A minibinder against a bacterial four helix bundle protein

The surface covered by this binder ran across the target's helices and neighbouring loops, mixing hydrophobic side chains with several lysines. It belonged to a bacterial four helix bundle protein, and the binder was a 78-residue minibinder with three helices.

The target sequence: MTTIVNAPIDLRDRTLIFAKDIIKFVKPIQTDLLTRSITSQLLRAATSIGANFIEAKNASSKRDFRNKVFISKKEASETMYWLQLCEEFSSNPELLRLQKECKEIILILQKIVTTLKT

The starting binder sequence: MSKKERFKFLLEELIALVRQNLPDDPEYRKRLRELAAETERALDDYNAAVPDGDVDEEWIDLITKYFQLAEAAEMVLA

A model of the two together, with the target as the first chain:
Amino acid sequence: MTTIVNAPIDLRDRTLIFAKDIIKFVKPIQTDLLTRSITSQLLRAATSIGANFIEAKNASSKRDFRNKVFISKKEASETMYWLQLCEEFSSNPELLRLQKECKEIILILQKIVTTLKT
Amino acid sequence: MSKKERFKFLLEELIALVRQNLPDDPEYRKRLRELAAETERALDDYNAAVPDGDVDEEWIDLITKYFQLAEAAEMVLA
Repeated sequence: MTTIVNAPIDLRDRTLIFAKDIIKFVKPIQTDLLTRSITSQLLRAATSIGANFIEAKNASSKRDFRNKVFISKKEASETMYWLQLCEEFSSNPELLRLQKECKEIILILQKIVTTLKT
Repeated sequence: MSKKERFKFLLEELIALVRQNLPDDPEYRKRLRELAAETERALDDYNAAVPDGDVDEEWIDLITKYFQLAEAAEMVLA
């Protein structure tokens, strides 16, 4: 299990890896209209986390950086919601790992937003 | 040492301490709390020295590295 206590990788890379892990997780469970609908929403939200963080790296001010990180955090919170819905049709232990990783990403992004608010 | 250099130094010290990962040792917990607090003050000083419109890639990288590390420290102490 990868833990945050190891040397942290660049958050851009961490969010990209997370998105790739989500893709691998959803591929085998897109078996009917319901599961495809939920996993499609999960994919959109999860891939948007990193995409918005990349935009934050191009910020021109602290406020601009904070605002773009806030958008990434909103996508991570939405991703957690879709991951929780996946409990209804997946017992794969990878789901718990993805929920834990998503929670850690949310907490990091939240701390950035909170600290830079002032 | 500049405020940026002091912050970078403390970040490296905090990384090394977090990697030890000895959450059941009371002296380790005390050292980790103290270093985390010192690093946070160094962040505040560095950040205050950077004008709002004068951010660069290094500021962004150091800020995000700090918050990943701060979360890691909280998890060790949890």

The binder's third helix lay along the target, while the loop before it met target Ser60 to Arg63. Each trial altered the best design so far, called the parent sequence. All structures and shifts in binding were computed predictions, and none was checked by experiment.

Trial 1 made Ile60Leu + Phe67Leu in the third helix. Ile60 had rested on target Lys57 and Phe65, and Phe67 on target Lys111, Ile112 and Thr115. The pair was predicted to be severely damaging. No reliable bound arrangement emerged, so there were no new contacts to explain the loss.

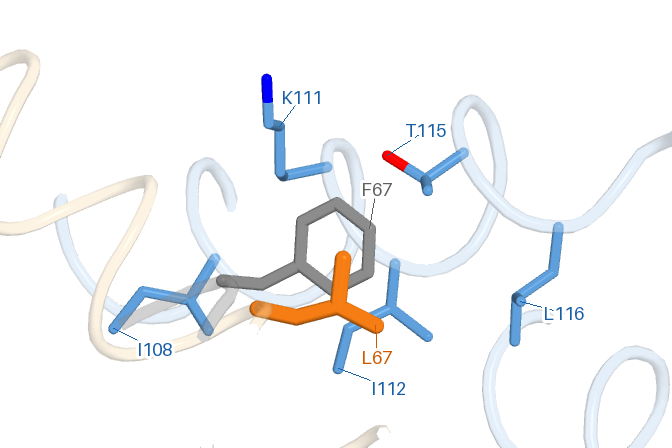
Phe67Leu is shown with the old side chain gray, the new one orange, and target residues including Lys111, Ile112 and Thr115 blue. The close-ups each come from a single predicted structure, whose polar contacts are dashed; the text goes by what most predictions agree on, which may be fewer bonds.

Trial 2 made Glu71Val in the same helix, where the glutamate had touched target Leu107 and Ile108 and formed a salt bridge with Lys111. The modelled interface improved greatly, and this became the parent sequence. Valine packed against all three, and binder Gln68 gained a hydrogen bond to target Arg14. Burying a charge beside hydrophobic residues had probably cost more than the salt bridge repaid.

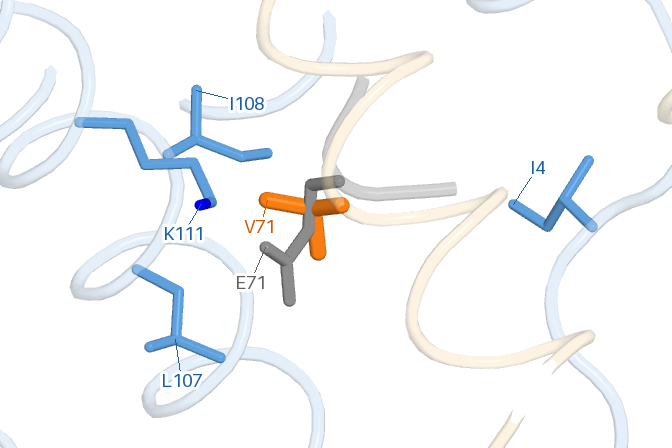
Glu71Val is shown beside target Leu107, Ile108 and Lys111.

Trial 3 combined Arg19Ala + Phe67His. Arg19, in the first helix, had grazed target Val5 to Ala7, while Phe67 lay against target Lys111, Ile112 and Thr115. The pair was predicted to be advantageous, and both were carried forward. Ala19 made no lasting contact. His67 kept the ring's packing partners and added a hydrogen bond to Thr115, suggesting that a polar ring suited this partly polar patch.

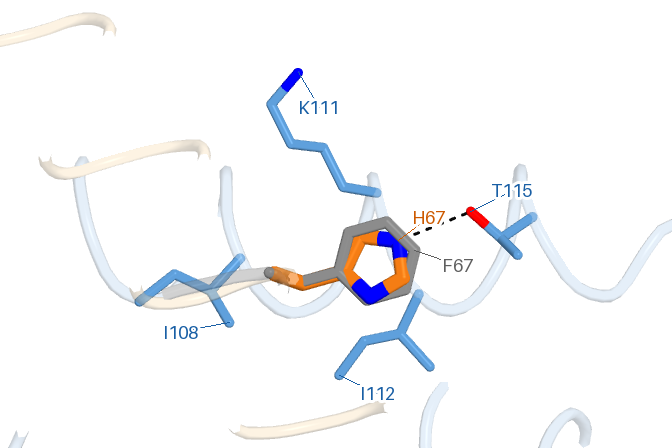
Phe67His is shown with target Lys111, Ile112 and Thr115.

Trial 4 made Asp52Thr + Thr64Trp. Asp52, in the loop, had hydrogen-bonded to the backbone of target Lys62 and Arg63, and Thr64, in the third helix, had touched target Leu11. The modelled interface deteriorated sharply. Thr52 kept only the bond between backbones, while Trp64 reached target Leu11, Phe53, Ala56, Lys57 and Phe65. The indole may have crowded the site, though its effect was not isolated.

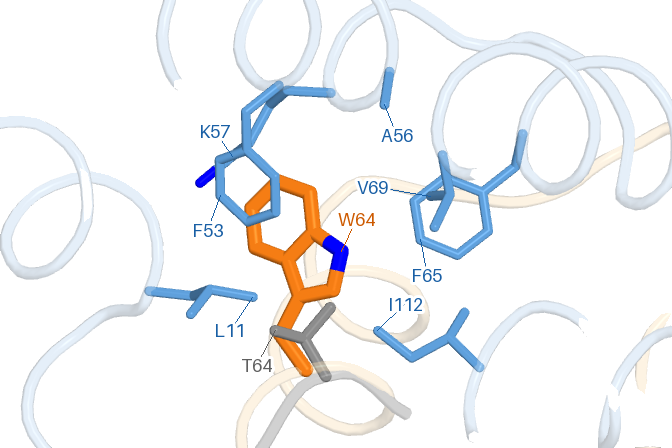
Thr64Trp is shown among target Leu11, Phe53, Ala56, Lys57 and Phe65.

Trial 5 tested Ala19Arg, replacing an alanine with no steady partner. It was predicted to be tolerated, with no real change, and the parent sequence kept alanine. The restored arginine again just brushed target Val5 to Ala7. This pointed to His67 as the source of the gain in trial 3.

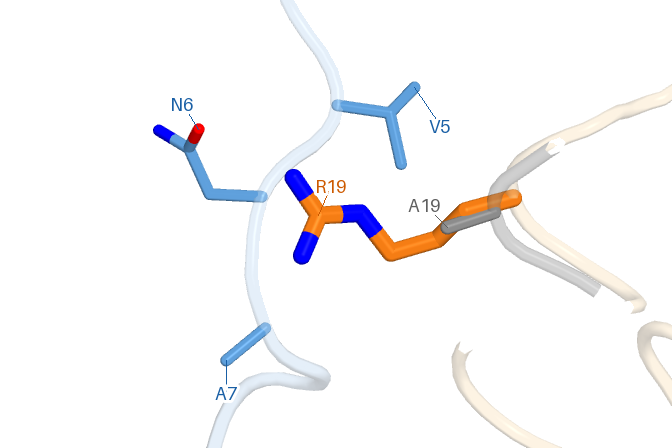
Ala19Arg is shown near target Val5, Asn6 and Ala7.

Trial 6 made Gln68Phe in the third helix. The glutamine had contacted target Pro8, Leu11 and Ile108 and hydrogen-bonded to the backbone of Ile9. The substitution was predicted to be damaging. Phenylalanine touched all four and target Arg14 but lacked the hydrogen bond, and its rigid ring was perhaps too bulky here.

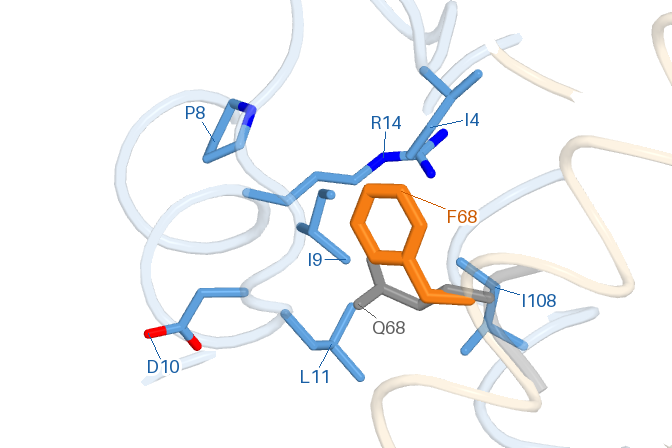
Gln68Phe is shown with target Pro8, Ile9, Leu11, Arg14 and Ile108.

Trial 7 paired Leu43Ser + Val55Tyr. Leu43, in the second helix, had skimmed target Thr115, and Val55, in the loop, had nestled against target Ser60, Ser61 and Lys62. A large deterioration of the modelled interface followed. Ser43 had no stable contact, and Tyr55 lay on target Ala59 and Ser61. Binder Asn47 lost a hydrogen bond to target Lys62, although binder Glu57 gained a salt bridge to target Lys57. Tyrosine may have displaced the loop, or serine may have loosened the binder's own packing.

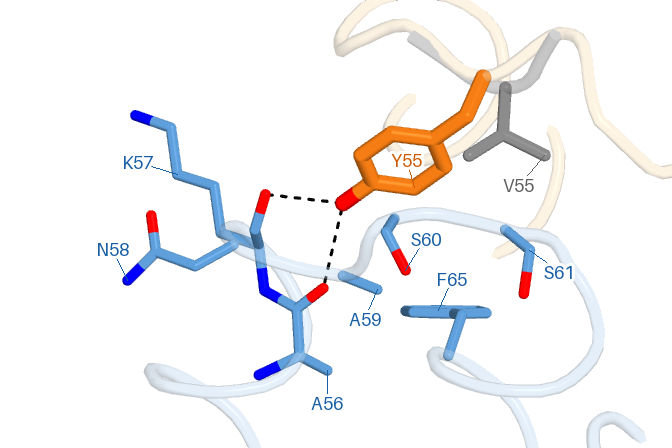
Val55Tyr is shown beside target Ala59, Ser60 and Ser61.

Trial 8 made Ile15Trp + Asp52Glu. Ile15, in the first helix, had touched target Pro8, and Asp52 had held the backbone of target Lys62 and Arg63. Predicted to be tolerated, the pair brought no gain and was not kept. Trp15 additionally reached target Ile4, and Glu52 still bonded to both backbone partners, which probably preserved the loop's position.

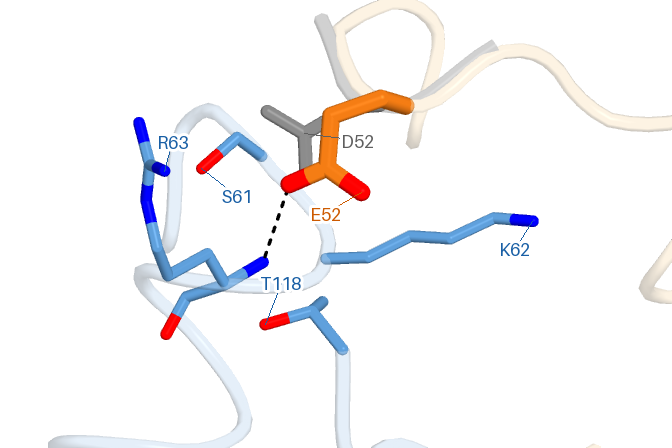
Asp52Glu is shown with target Ser61, Lys62 and Arg63.

Trial 9 made Val71Glu + Met75Glu toward the end of the third helix. Val71 had covered target Leu107, Ile108 and Lys111, while Met75 lightly touched target Glu104 and Leu107. This was predicted to be highly damaging. Glu71 and Glu75 formed salt bridges with target Lys111 and Lys100 respectively, but Glu75 also sat near the like charge of target Glu104. That repulsion may have added to the cost of reversing trial 2.

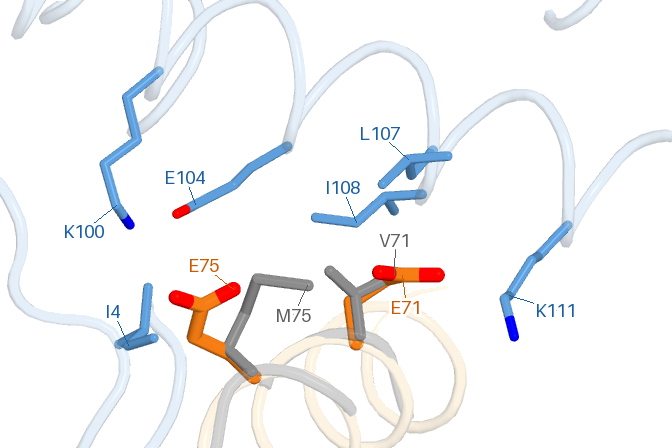
Val71Glu + Met75Glu is shown with target Lys100, Glu104, Leu107, Ile108 and Lys111.

Trial 10 tested Ile63Leu in the third helix, where isoleucine had made glancing contact with target Phe65 and Ile112. The modelled interface neither improved nor deteriorated, and the parent sequence stood. Leucine settled on target Phe65 and Leu116, while binder Thr64 traded target Leu11 for Ile112, apparently an even exchange.

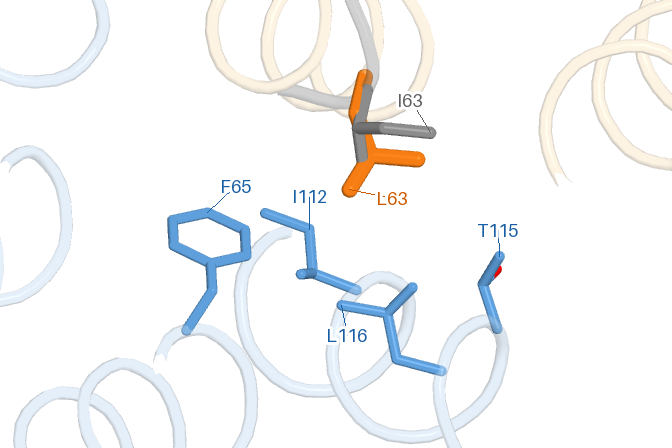
Ile63Leu is shown among target Phe65, Ile112 and Leu116.

Trial 11 made Asp52Ser, replacing the aspartate bonded to the backbone of target Lys62 and Arg63. Serine was predicted to be tolerated, without benefit, and was not retained. Its backbone still bonded to that of Lys62, and binder Val55 gained a similar bond to target Ser60. The main chain seemed to matter more here than the side chain.

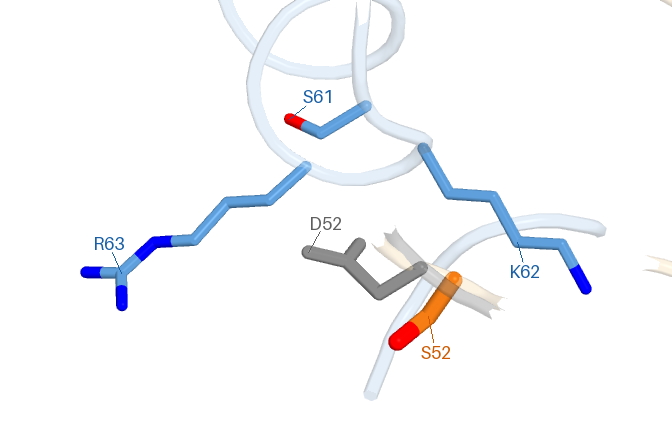
Asp52Ser is shown beside target Ser61, Lys62 and Arg63.

Trial 12 combined Val50Trp + Ile60Tyr. Val50, in the loop, had held target Lys62 through packing and a backbone hydrogen bond, and Ile60 had lain on target Lys57 and Phe65. The modelled interface deteriorated badly. Trp50 kept those contacts, while Tyr60 bonded to target Asp10 and touched Arg12, Phe53 and Phe65. Binder Asp52 lost its hydrogen bonds, suggesting that one or both large rings had pushed the loop out of register.

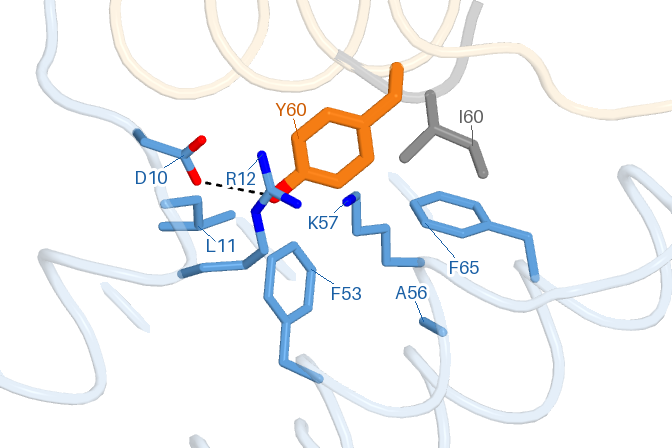
Ile60Tyr is shown with target Asp10, Arg12, Phe53 and Phe65.

Trial 13 made Gln68Gly + Val71Glu. Gln68 had engaged target Pro8, Ile9, Leu11 and Ile108, and Val71 target Leu107, Ile108 and Lys111. Together they were predicted to be very damaging. Glycine scarcely reached Ile108, and glutamate again paired with Lys111 beside the hydrophobic residues. Glycine probably left a gap and weakened the helix, but the glutamate alone might have explained the loss.

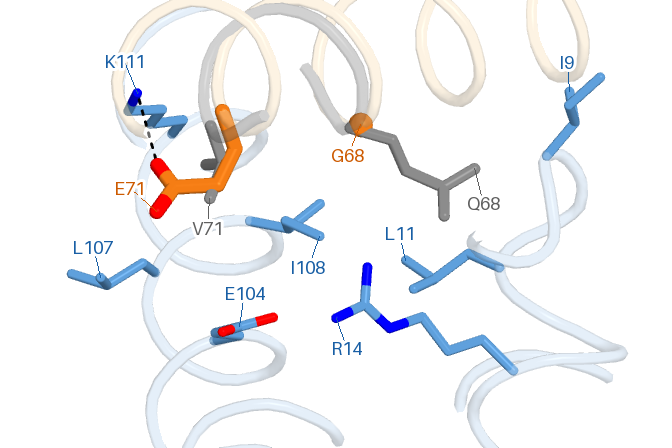
Gln68Gly + Val71Glu is shown with target Leu11, Leu107, Ile108 and Lys111.

Trial 14 made Asn47Glu + Lys65Arg. Asn47, in the second helix, had hydrogen-bonded to target Lys62, and Lys65, in the third, had touched target Pro8. The modelled interface deteriorated. Glu47 formed a salt bridge with Lys62 and touched target Leu116, while Arg65 only grazed target Ala7. Binder Asp52 lost its main-chain bond to Lys62, and binder Val50 and Val55 lost some packing, so the salt bridge may have come at the loop's expense.

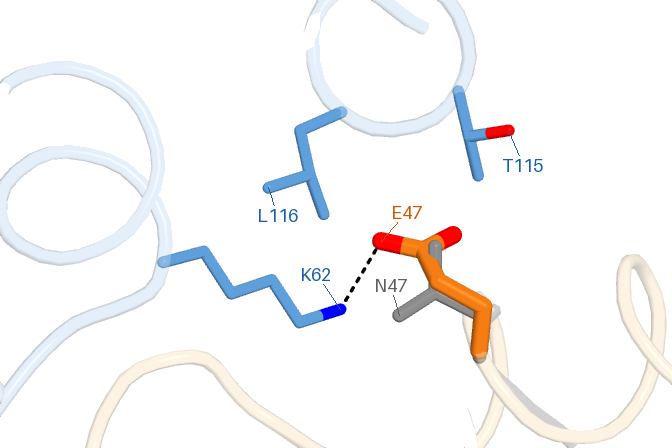
Asn47Glu is shown near target Lys62, Thr115 and Leu116.

Trial 15 paired Val55Gln + Ile60Asp. Val55 had sat against target Ser60 to Lys62, and Ile60 against target Lys57 and Phe65. The predicted damage was large. Gln55 bonded to the backbone of target Ser61, Asp60 retained only Phe65, and binder Asp52 lost bonds to target Lys62 and Arg63. Polar groups were probably poor replacements for hydrophobic packing at one or both sites.

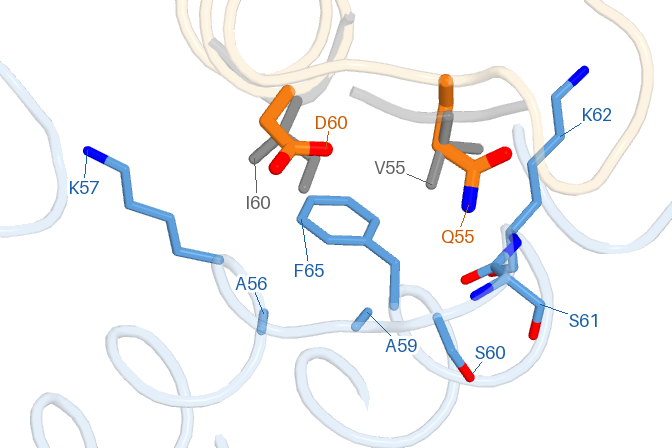
Val55Gln + Ile60Asp is shown with target Lys57, Ser61, Lys62 and Phe65.

Trial 16 made Val55Ile + Gln68Val. Val55 had touched target Ser60 to Lys62, while Gln68 had packed against target Pro8, Leu11 and Ile108 and bonded to Ile9. The modelled interface improved, and both substitutions entered the parent sequence. Ile55 added target Ala59 to valine's partners. Val68 gave up the hydrogen bond and lay on Ile9, Leu11 and Ile108, while binder Lys65 and Leu69 gained contact with target Ile9, and binder Val18 with target Ile4. Compact, branched side chains seemed to allow a closer fit, though neither could be credited alone.

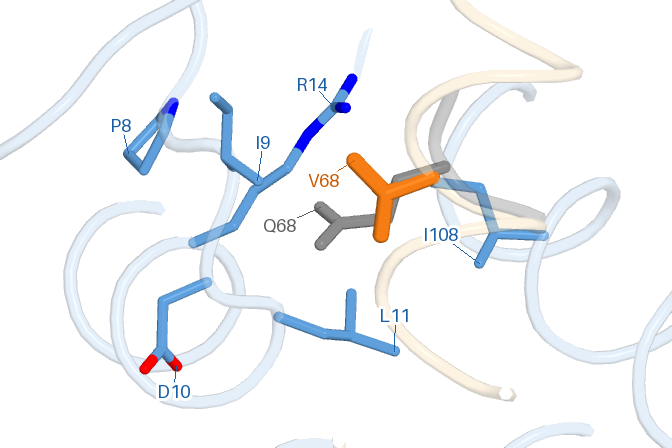
Gln68Val is shown among target Ile9, Leu11 and Ile108.

Trial 17 combined Asn47His + Val68Met. Asn47 had bonded to target Lys62, and Val68 had rested on target Ile9, Leu11 and Ile108. The pair was predicted to be damaging. His47 kept the bonds and Met68 added target Asp10, but the contacts just gained by binder Val18, Lys65 and Leu69 disappeared. The longer methionine may have held the target's N-terminal loop away.

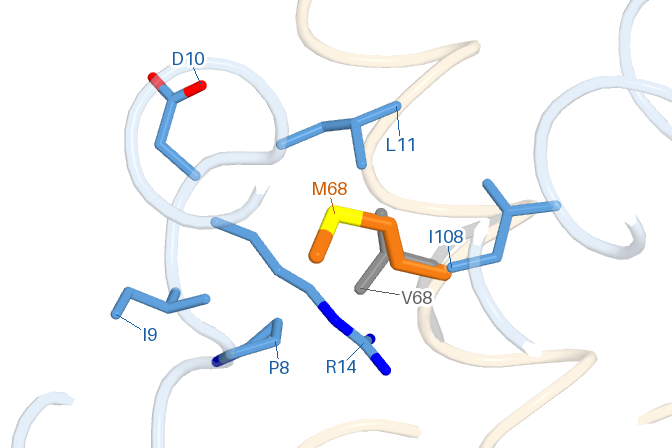
Val68Met is shown with target Ile9, Asp10, Leu11 and Ile108.

Trial 18 made Val50Tyr + Ile55Trp in the loop, where Val50 had held target Lys62 and Ile55 had spanned target Ala59 to Lys62. The modelled interface deteriorated steeply. Tyr50 had no steady partner, Trp55 shifted toward target Phe65 and Leu116, and binder Asn47 and Asp52 lost hydrogen bonds to Lys62. The added bulk probably disrupted the arrangement around that lysine.

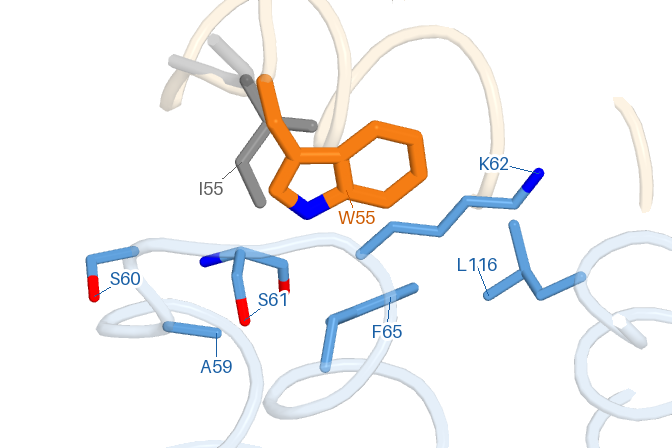
Ile55Trp is shown with target Ser61, Lys62, Phe65 and Leu116.

Trial 19 made Val71His + Val76Ile in the third helix. Val71 had covered target Leu107, Ile108 and Lys111, and Val76 had touched target Val5. This combination was predicted to be damaging. His71 bonded to target Glu104 but lost Lys111, and Ile76 only brushed Val5. A polar group again seemed ill suited to position 71, although Ile76 may have contributed.

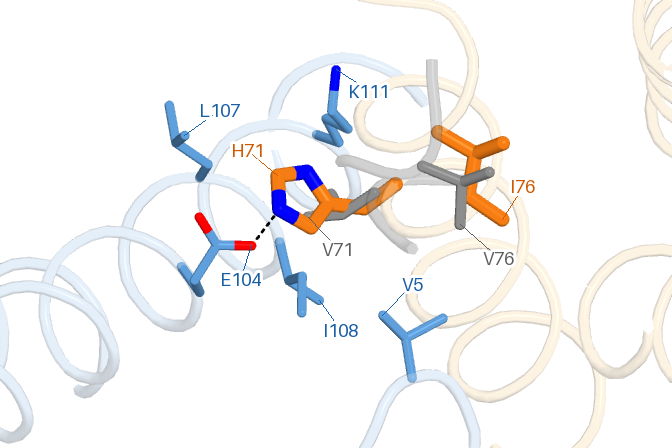
Val71His + Val76Ile is shown with target Val5, Glu104, Leu107 and Ile108.

The best design was that of trial 16, carrying Arg19Ala + Val55Ile + Phe67His + Gln68Val + Glu71Val. Its interface was confidently modelled and was predicted to be greatly improved over the start.

The final binder sequence: MSKKERFKFLLEELIALVAQNLPDDPEYRKRLRELAAETERALDDYNAAVPDGDIDEEWIDLITKYHVLAVAAEMVLA

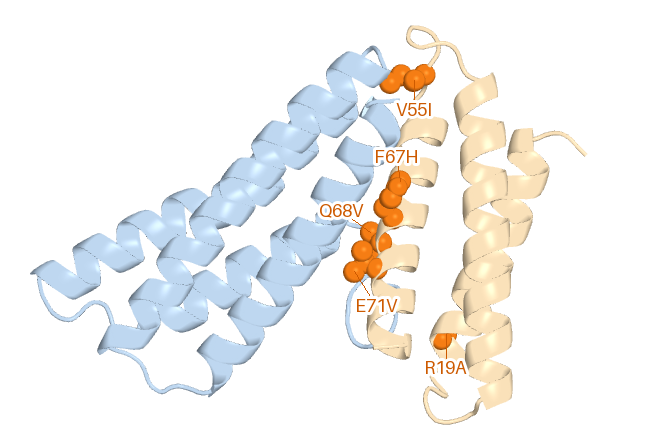
The whole final complex is shown with the target pale blue, the binder pale orange, and side chains that differ from the start as orange spheres.

Along the binder's third helix, the predictions favored compact hydrophobic side chains facing the target's hydrophobic residues. The clearest case was valine at 71, against target Leu107 and Ile108. Valine at 68, against target Ile9 and Leu11, was favored jointly with isoleucine at loop position 55. Position 67 was best served by histidine, which could both pack and hydrogen-bond to target Thr115. Binder Trp59 and Ile60 covered target Phe65, and binder Asp61 and Glu74 paired with target Lys57 and Lys111, though of these four only Ile60 was varied, and never alone.

The predictions also favored keeping binder positions 47, 50 and 52 hydrogen-bonded to target Lys62, with some freedom of side chain at 52. They argued against glutamate at 71 and phenylalanine at 68 and, on the weaker evidence of paired substitutions, against large aromatics at 50, 55, 60 and 64 or polar residues at 55 and 60. On this surface, an extra salt bridge or a wider reach often counted for less in the models than a side chain that fitted and left its neighbours' contacts intact.